# Mutating a minibinder against a Deinococcus cavernae CheW-like protein

Target, a CheW-like domain-containing protein from Deinococcus cavernae (possibly a single domain of it): MRRASLLTGLEVSDGEQSHGQVVGLVYDTARLLFGVLLQREGLTGLTVLPIRNLDWRDREVLHVKGWARPQAMTEVHRPVTGLPVKVARVRGMAFVHDLFIDPASSRVASFQLAALPEAQQDAHTVCVPGEEVERRAGKLVVAPQVLIRLTSALHTPRAVA

Starting binder, 68 residues: SMSLEGQIDYYFGMIKKAKENFAQLEDLVQEFESKGKSLDELKDYLEANPDKYPDLIPLHEELFGDDN

Predicted starting complex, target first:
Amino acid sequence: MRRASLLTGLEVSDGEQSHGQVVGLVYDTARLLFGVLLQREGLTGLTVLPIRNLDWRDREVLHVKGWARPQAMTEVHRPVTGLPVKVARVRGMAFVHDLFIDPASSRVASFQLAALPEAQQDAHTVCVPGEEVERRAGKLVVAPQVLIRLTSALHTPRAVA
Amino acid sequence: SMSLEGQIDYYFGMIKKAKENFAQLEDLVQEFESKGKSLDELKDYLEANPDKYPDLIPLHEELFGDDN
């Protein structure tokens, strides 16, 4: 598993040229895709490559699959960290704390969700399998049972060193 | 039109703002609940005060709006 918050600074290459280094992850609300946000010295803009267009098995460099090309960052790209998560049919509050990428499939393996902004520790979060999170323009949606798990996580006093 | 540094600052600024907005909305939810007021009453309050909480109206809809 590759934790998204640890990817900052990772090189992305297509074998001919570097496409820059990872800044973080974004959700493309137009395509409903997760991608890496890239910076490259000497260029004037951030670009995005979908996570499915990258080979995640090499831990030191992300390799571009096929002919995928970085696209300019626009207003449709939202940061994954802090992205609101709707709980279906109930009035719960949740957001994305982090996510994990499966290097074998190049897909999101799981979303790490939190209910409190001060949840800086993994003990107050809940991991939800990627296939259990519905993608919509501008938001993510989970089943009501996720709120029960988040509420239970908030009452678990395991945050000692 | 923004420089690279400006776009990086914008990206991380969006994360910080998202967490601040979430915390602010959570505080208002708790305040309204403590007064016996509903989330729909909170929505009405946010809509009646668009200059005070402009970023919270979309967040309220995102979290508490219809599943459509």

The binder's first helix lies across target strand residues V23 to V26, L37 and P79, and continues toward M93, F95 and P117. Its third helix meets the target at R78, P84 and M93, and its tail reaches K86 and R136.

All structures and binding effects here are computed, and none is measured. Each round mutates the best design so far, called the reference, and is compared with it.

## 1. Y11D/L63Y

Binder Y11 rests against target V23, G24, V26, L37 and P79 and hydrogen bonds to the backbone of L25. Binder L63, in helix 3, contacts target P84 and M93.

Y11D/L63Y is predicted to weaken binding greatly, and the variant cannot be placed reliably on the target. A charged aspartate probably suits the nonpolar patch poorly, though the tyrosine at 63 may also contribute.

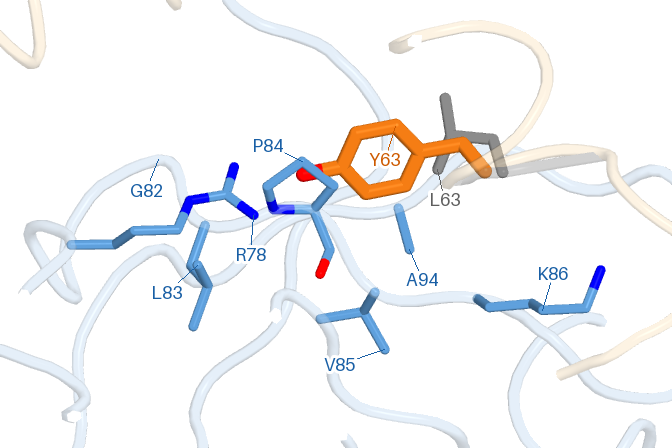
L63Y, overlaid on the earlier design's pose, near target P84, V85 and K86, with the old side chain gray, the new one orange and target residues blue. In every panel, a dashed line is a polar contact in that particular model; the discussion ignores those that don't recur across predictions.

## 2. Y11F

Y11F removes only the hydroxyl from the binder ring that sits between target V23 and P79.

With this swap, the design ends up a weaker predicted binder. F11 keeps the same nonpolar neighbors but loses the hydrogen bond to the target L25 backbone. That bond likely adds something the ring alone cannot supply.

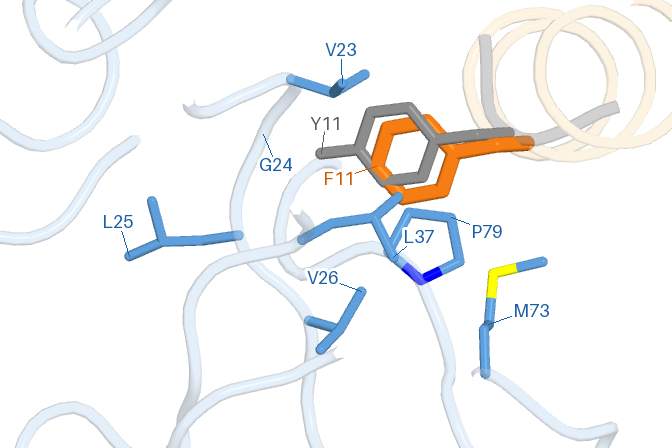
Y11F among target V23, G24, L25, V26, L37 and P79.

## 3. L4Q/I15W

In helix 1, binder L4 contacts target Q39, and binder I15 lies against target P79 and T81.

Following L4Q/I15W, the target is expected to be bound far worse than by the reference. No dependable pose emerges. Tryptophan may be too bulky for the space beside P79, but its effect cannot be separated from that of L4Q.

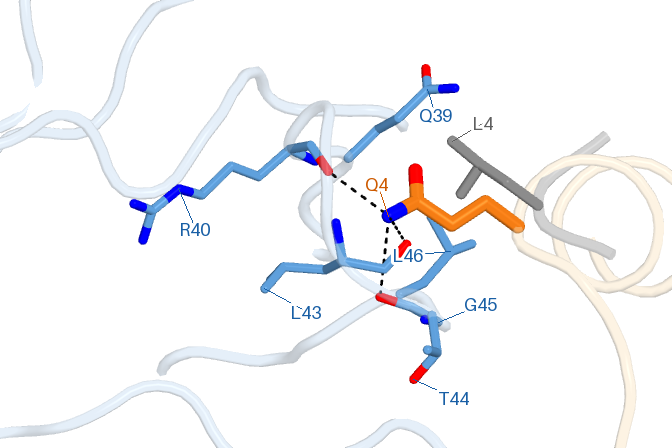
L4Q near target Q39, T44, G45 and L46.

## 4. Y10M/D27F

Binder Y10 and D27 both belong to helix 1, and neither touches the target consistently.

The computed effect of Y10M/D27F is to strengthen binding, and this variant becomes the reference. Neither M10 nor F27 makes a steady contact, so the contacts do not explain the gain, and neither mutation can be credited alone.

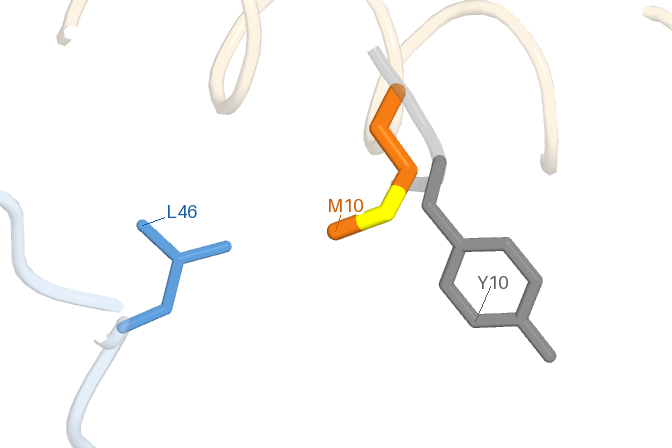
Y10M with target L46.

## 5. G65F

Binder G65, in the loop after helix 3, forms a backbone hydrogen bond with target K86.

Swapping in G65F gives a weaker binder in the model. The F65 backbone bonds to target K139 instead. Binder L63 loses its own backbone bond to K86, and binder D67 trades its salt bridge with K86 for one with R136. Glycine may allow a backbone shape that gathers the tail around K86.

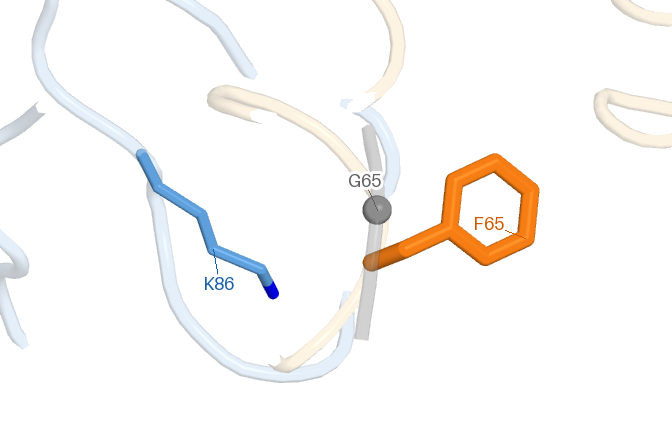
G65F beside target K86.

## 6. F12Y/L25F

Binder F12 only grazes target V23, while binder L25 leans on target M93.

After F12Y/L25F, the target is predicted to be held far more weakly than by the reference. Y12 brushes target T8, F25 still meets M93, and binder D67 loses contact with target A88 and its backbone bond to R136. These modest shifts do not account for so large a drop.

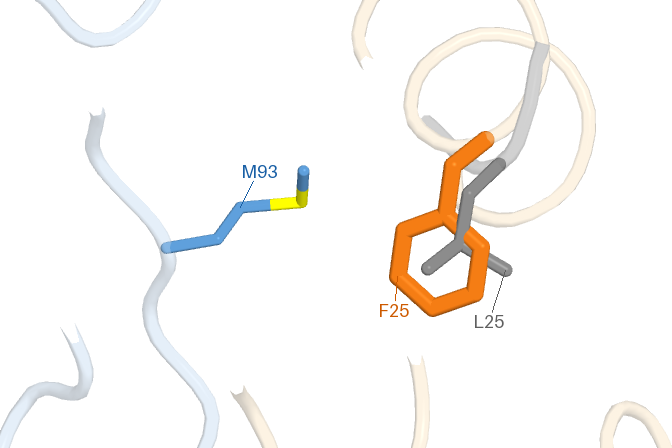
L25F beside target M93.

## 7. Y11Q

Y11Q replaces the binder ring that covers target V23, G24, L37 and P79 and bonds to the L25 backbone.

The mutation sharply weakens predicted binding and leaves the pose uncertain. Glutamine can form hydrogen bonds, but it is shorter and lacks a broad nonpolar face. Together with the milder loss from Y11F, this suggests that the ring provides the fit and the hydroxyl reinforces it.

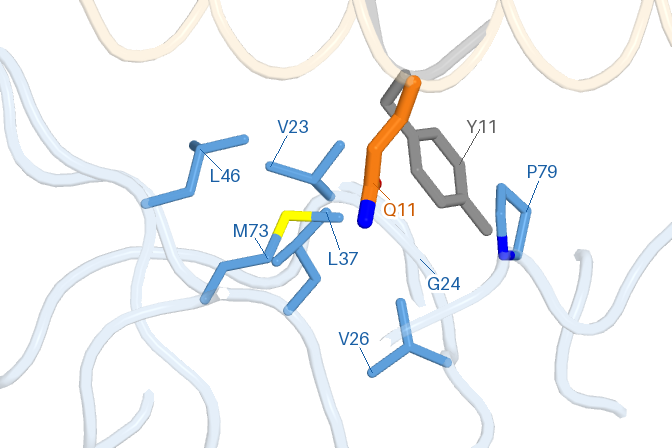
Y11Q, overlaid on the earlier design's pose, among target V23, G24, V26, L37 and P79.

## 8. E26Y

Binder E26, late in helix 1, lies against target M93.

With E26Y in place, the design is a stronger predicted binder and becomes the reference. Y26 keeps M93 and extends to target L116 and P117, and binder F27 now also reaches P117. An aromatic ring probably covers this nonpolar surface better than a carboxylate does.

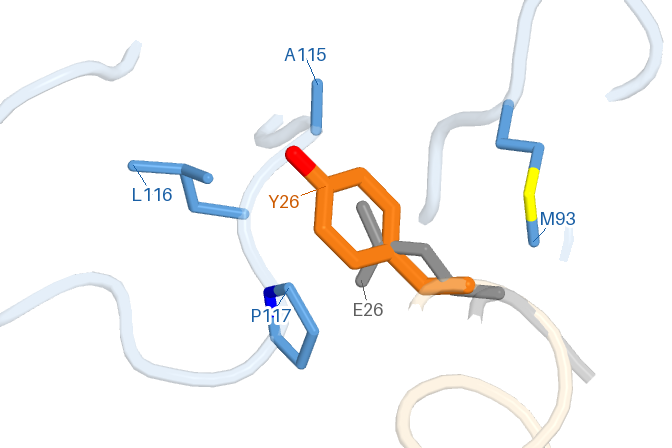
E26Y with target M93, A115, L116 and P117.

## 9. Y11Q/A23M

Binder Y11 still occupies the patch from target V23 to P79 and bonds to the L25 backbone. Binder A23 touches target P117.

Following Y11Q/A23M, modelled binding is far poorer than for the reference, with no trustworthy placement. Y11Q alone produced such a loss in round 7, so it is the likely cause, and little can be learned about A23M.

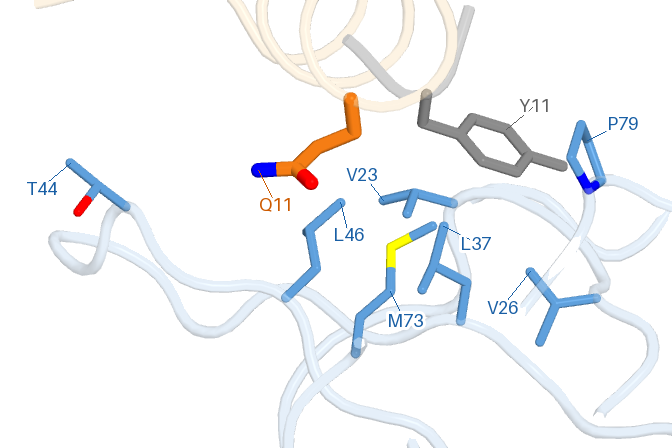
Y11Q near target V23, V26, L37 and P79.

## 10. I15S/D66Q

Binder I15 contacts target P79 and T81, and binder D66, in the tail, has only glancing contact with target K86 and K139.

I15S/D66Q is computed to weaken binding severely, and the binder has no well-defined pose. Serine would give up most of the nonpolar contact at 15, which seems the likelier cause. However, D66Q also removes a negative charge near the lysines, and neither mutation is tested alone.

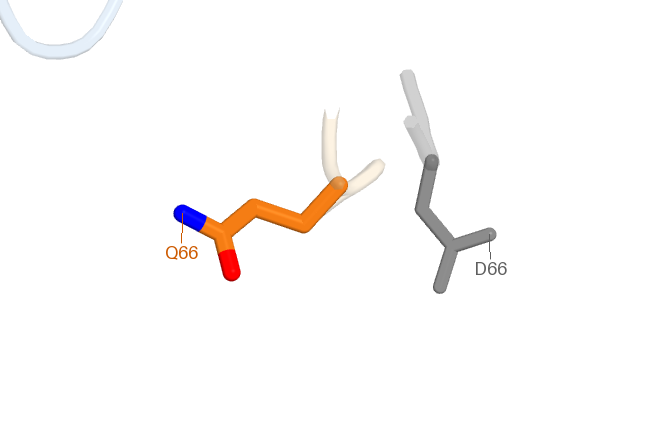
D66Q, overlaid on the earlier design's pose, with no target residue close enough to draw.

## 11. L63G

Binder L63 sits against target P84 and M93, and its backbone hydrogen bonds to K86.

Put in L63G and the design ends up a weaker binder by prediction. G63 only skims target K86, G92 and M93. Binder Y26 and V29 also lose M93, although binder L59 gains it. The leucine likely supports a nonpolar cluster around that methionine, and glycine may also loosen the helix.

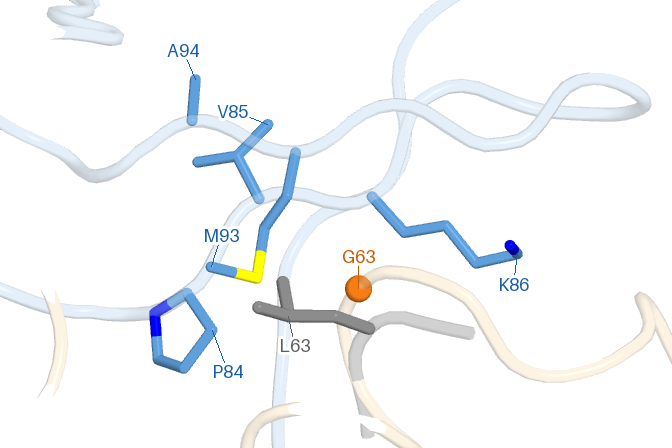
L63G near target P84, V85, K86 and M93.

## 12. A18L/E62Q

Binder A18 makes slight contact with target G82. Binder E62 forms a salt bridge with target R78 and touches P84.

Following A18L/E62Q, the target is expected to be bound less well than by the reference. L18 rests on target P79 and G82. Q62 keeps P84 and bonds to the target G138 backbone, but the salt bridge is gone. Losing the charge pair may outweigh the new contacts, or leucine may itself fit poorly.

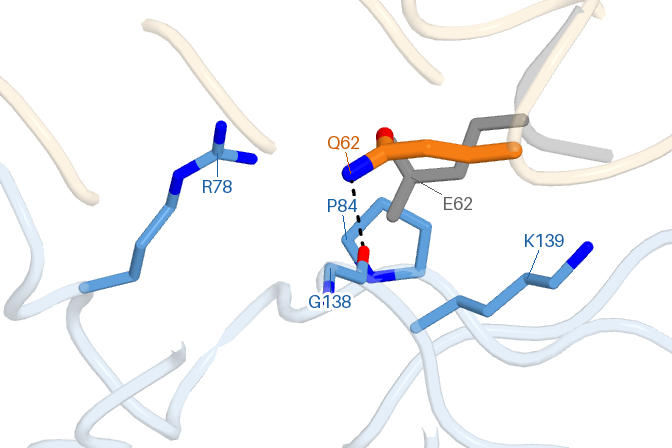
E62Q with target R78, P84, G138 and K139.

## 13. Y26F

Y26F removes the hydroxyl from the binder ring spanning target M93, L116 and P117.

The mutation leaves predicted binding about as it is, and the reference keeps Y26. F26 contacts the same target residues. Unlike at position 11, the hydroxyl appears dispensable, which points to the ring as the source of the gain in round 8.

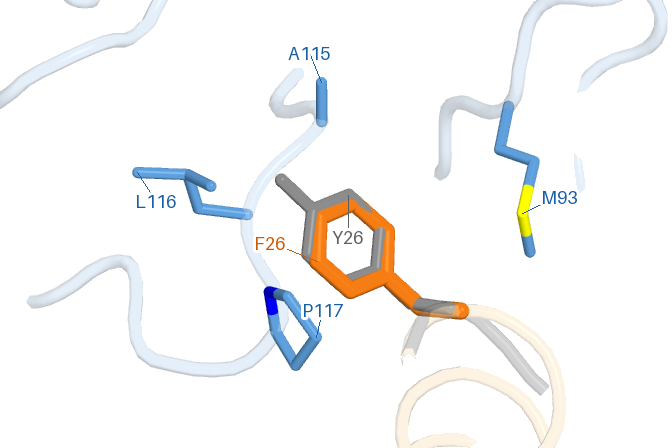
Y26F with target M93, A115, L116 and P117.

## 14. S3Y

Binder S3, just before helix 1, lightly brushes target T44.

With S3Y swapped in, the design is predicted to bind much like the reference, and the mutation is not kept. Y3 makes fuller contact with T44, but added contact at this edge of the interface apparently contributes little.

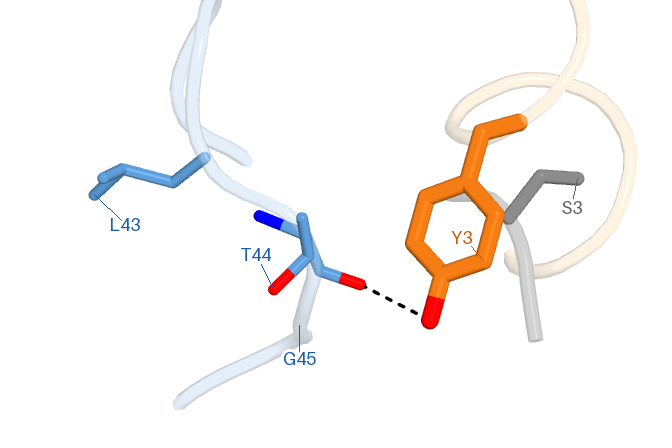
S3Y near target L43, T44 and G45.

## 15. Y26F/F64I

Binder Y26 covers target M93, L116 and P117, and binder F64, in helix 3, lies against target R91 and M93.

After Y26F/F64I, computed binding is weaker than for the reference. I64 retains both neighbors, but binder F26 and V29 no longer reach M93. Because Y26F alone changes little, F64I is the probable cause. A smaller, branched side chain may support the cluster around M93 less well than a flat ring.

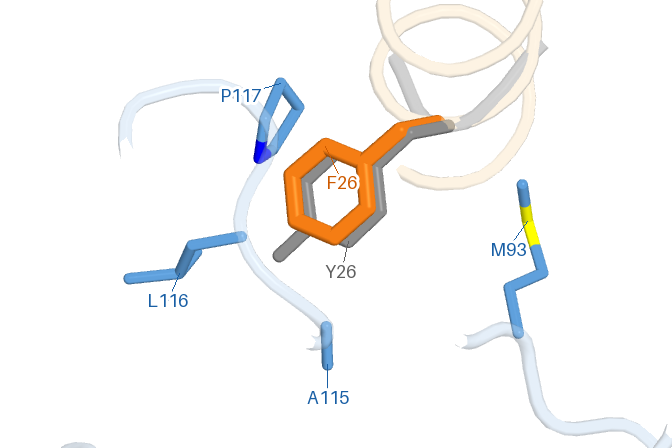
Y26F near target M93, A115, L116 and P117.

## 16. F12Q/A18Q

In the current reference, binder F12 contacts target V23, and binder A18 only just reaches target G82.

F12Q/A18Q is predicted to strengthen binding, and the variant becomes the reference. Q12 has no steady target contact. Q18 hydrogen bonds to target R78 and to the backbones of P79 and T81, while lying against G82, L83 and P84.

The amide seems well matched to these polar groups, which the leucine of round 12 could not bond to. This makes A18Q the more plausible contributor, though no variant separates it from F12Q.

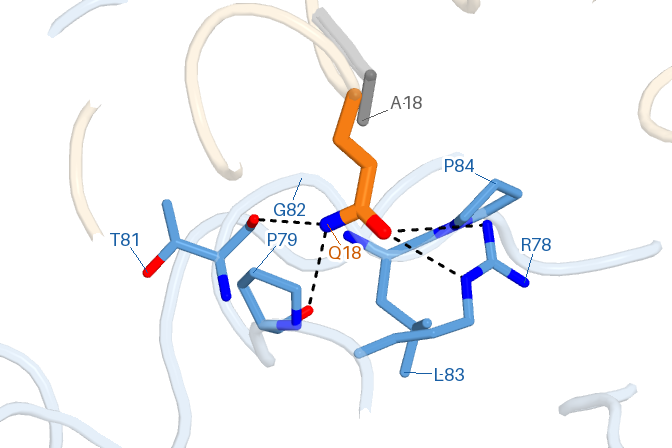
A18Q with target R78, P79, T81, G82, L83 and P84.

## 17. L25D/L59H

Binder L25 rests on target M93, and binder L59, in helix 3, on target P84.

Swap in L25D/L59H and the result is a weaker predicted binder. D25 and H59 keep those partners, but binder Q18 loses target L83 and P84, and binder K19 loses G82. Polar side chains are probably a poorer match for methionine and proline, although the share of each mutation is unknown.

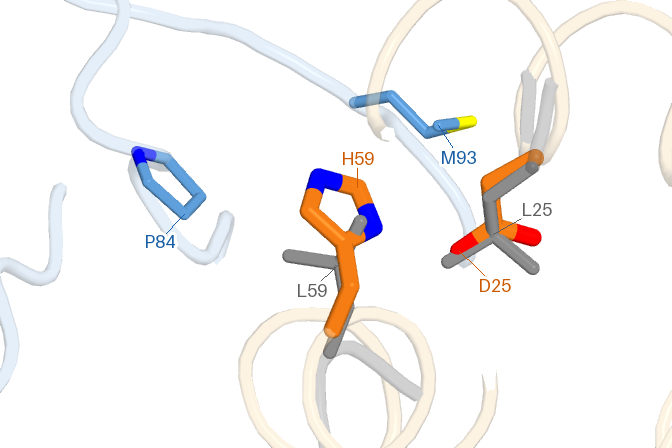
L59H and L25D with target P84 and M93.

## 18. Y11R/G65M

Binder Y11 contacts target V23, G24, L25 and P79 and bonds to the L25 backbone. The backbone of binder G65 bonds to target K86.

Following Y11R/G65M, the target is expected to be bound worse than by the reference. R11 contacts only target L37, M65 merely grazes K86 and K139, and both hydrogen bonds disappear. Earlier single mutations at each position lower predicted binding, so both probably contribute.

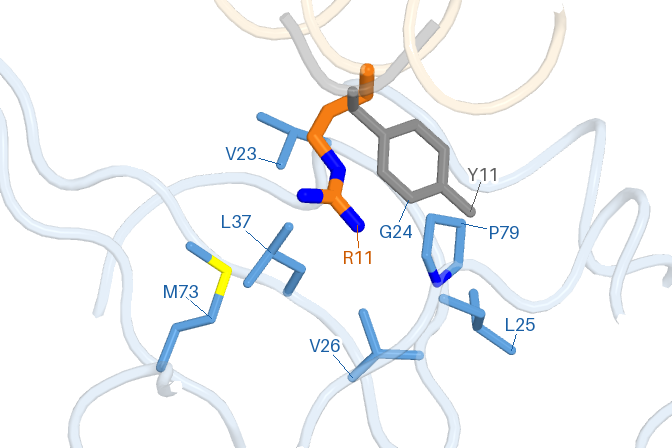
Y11R among target V23, G24, L25, L37 and P79.

## The final design

The best design comes from round 16 and carries Y10M/F12Q/A18Q/E26Y/D27F. Its predicted binding is far better than that of the start, and its interface is modelled with confidence.

Final binder: SMSLEGQIDMYQGMIKKQKENFAQLYFLVQEFESKGKSLDELKDYLEANPDKYPDLIPLHEELFGDDN

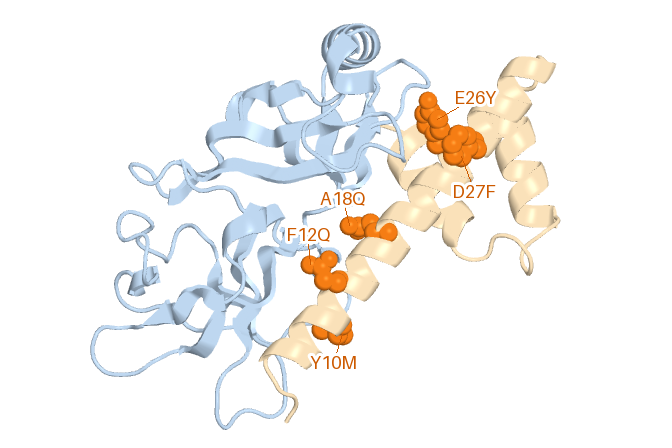
The final complex, with the target pale blue, the binder pale orange and the side chains that differ from the start as orange spheres.

## What this target wants from a binder

The predictions most clearly favor tyrosine at binder position 11, with its ring over target V23, G24 and P79 and a hydrogen bond to the L25 backbone. Phenylalanine falls short, glutamine does far worse, and variants carrying a charge here also lose ground. Farther along the helix, the favored design keeps isoleucine at 15 and places glutamine at 18 against target R78 to P84, though both are judged only from paired mutations.

Around target M93, P84 and P117, the predictions favor nonpolar coverage: tyrosine or phenylalanine at binder position 26, leucine at 63 and probably phenylalanine at 64. Binder F22, never mutated, lies on the same surface. Paired mutations tentatively support leucine at 25 and 59, and glutamate at 62 opposite target R78.

In the tail, glycine at 65 is favored, along with the contacts that it and binder D67 make to target K86. Changes to avoid are those that replace Y11, strip the side chain from 63 or add bulk at 65, while a larger residue at position 3 brings no predicted benefit.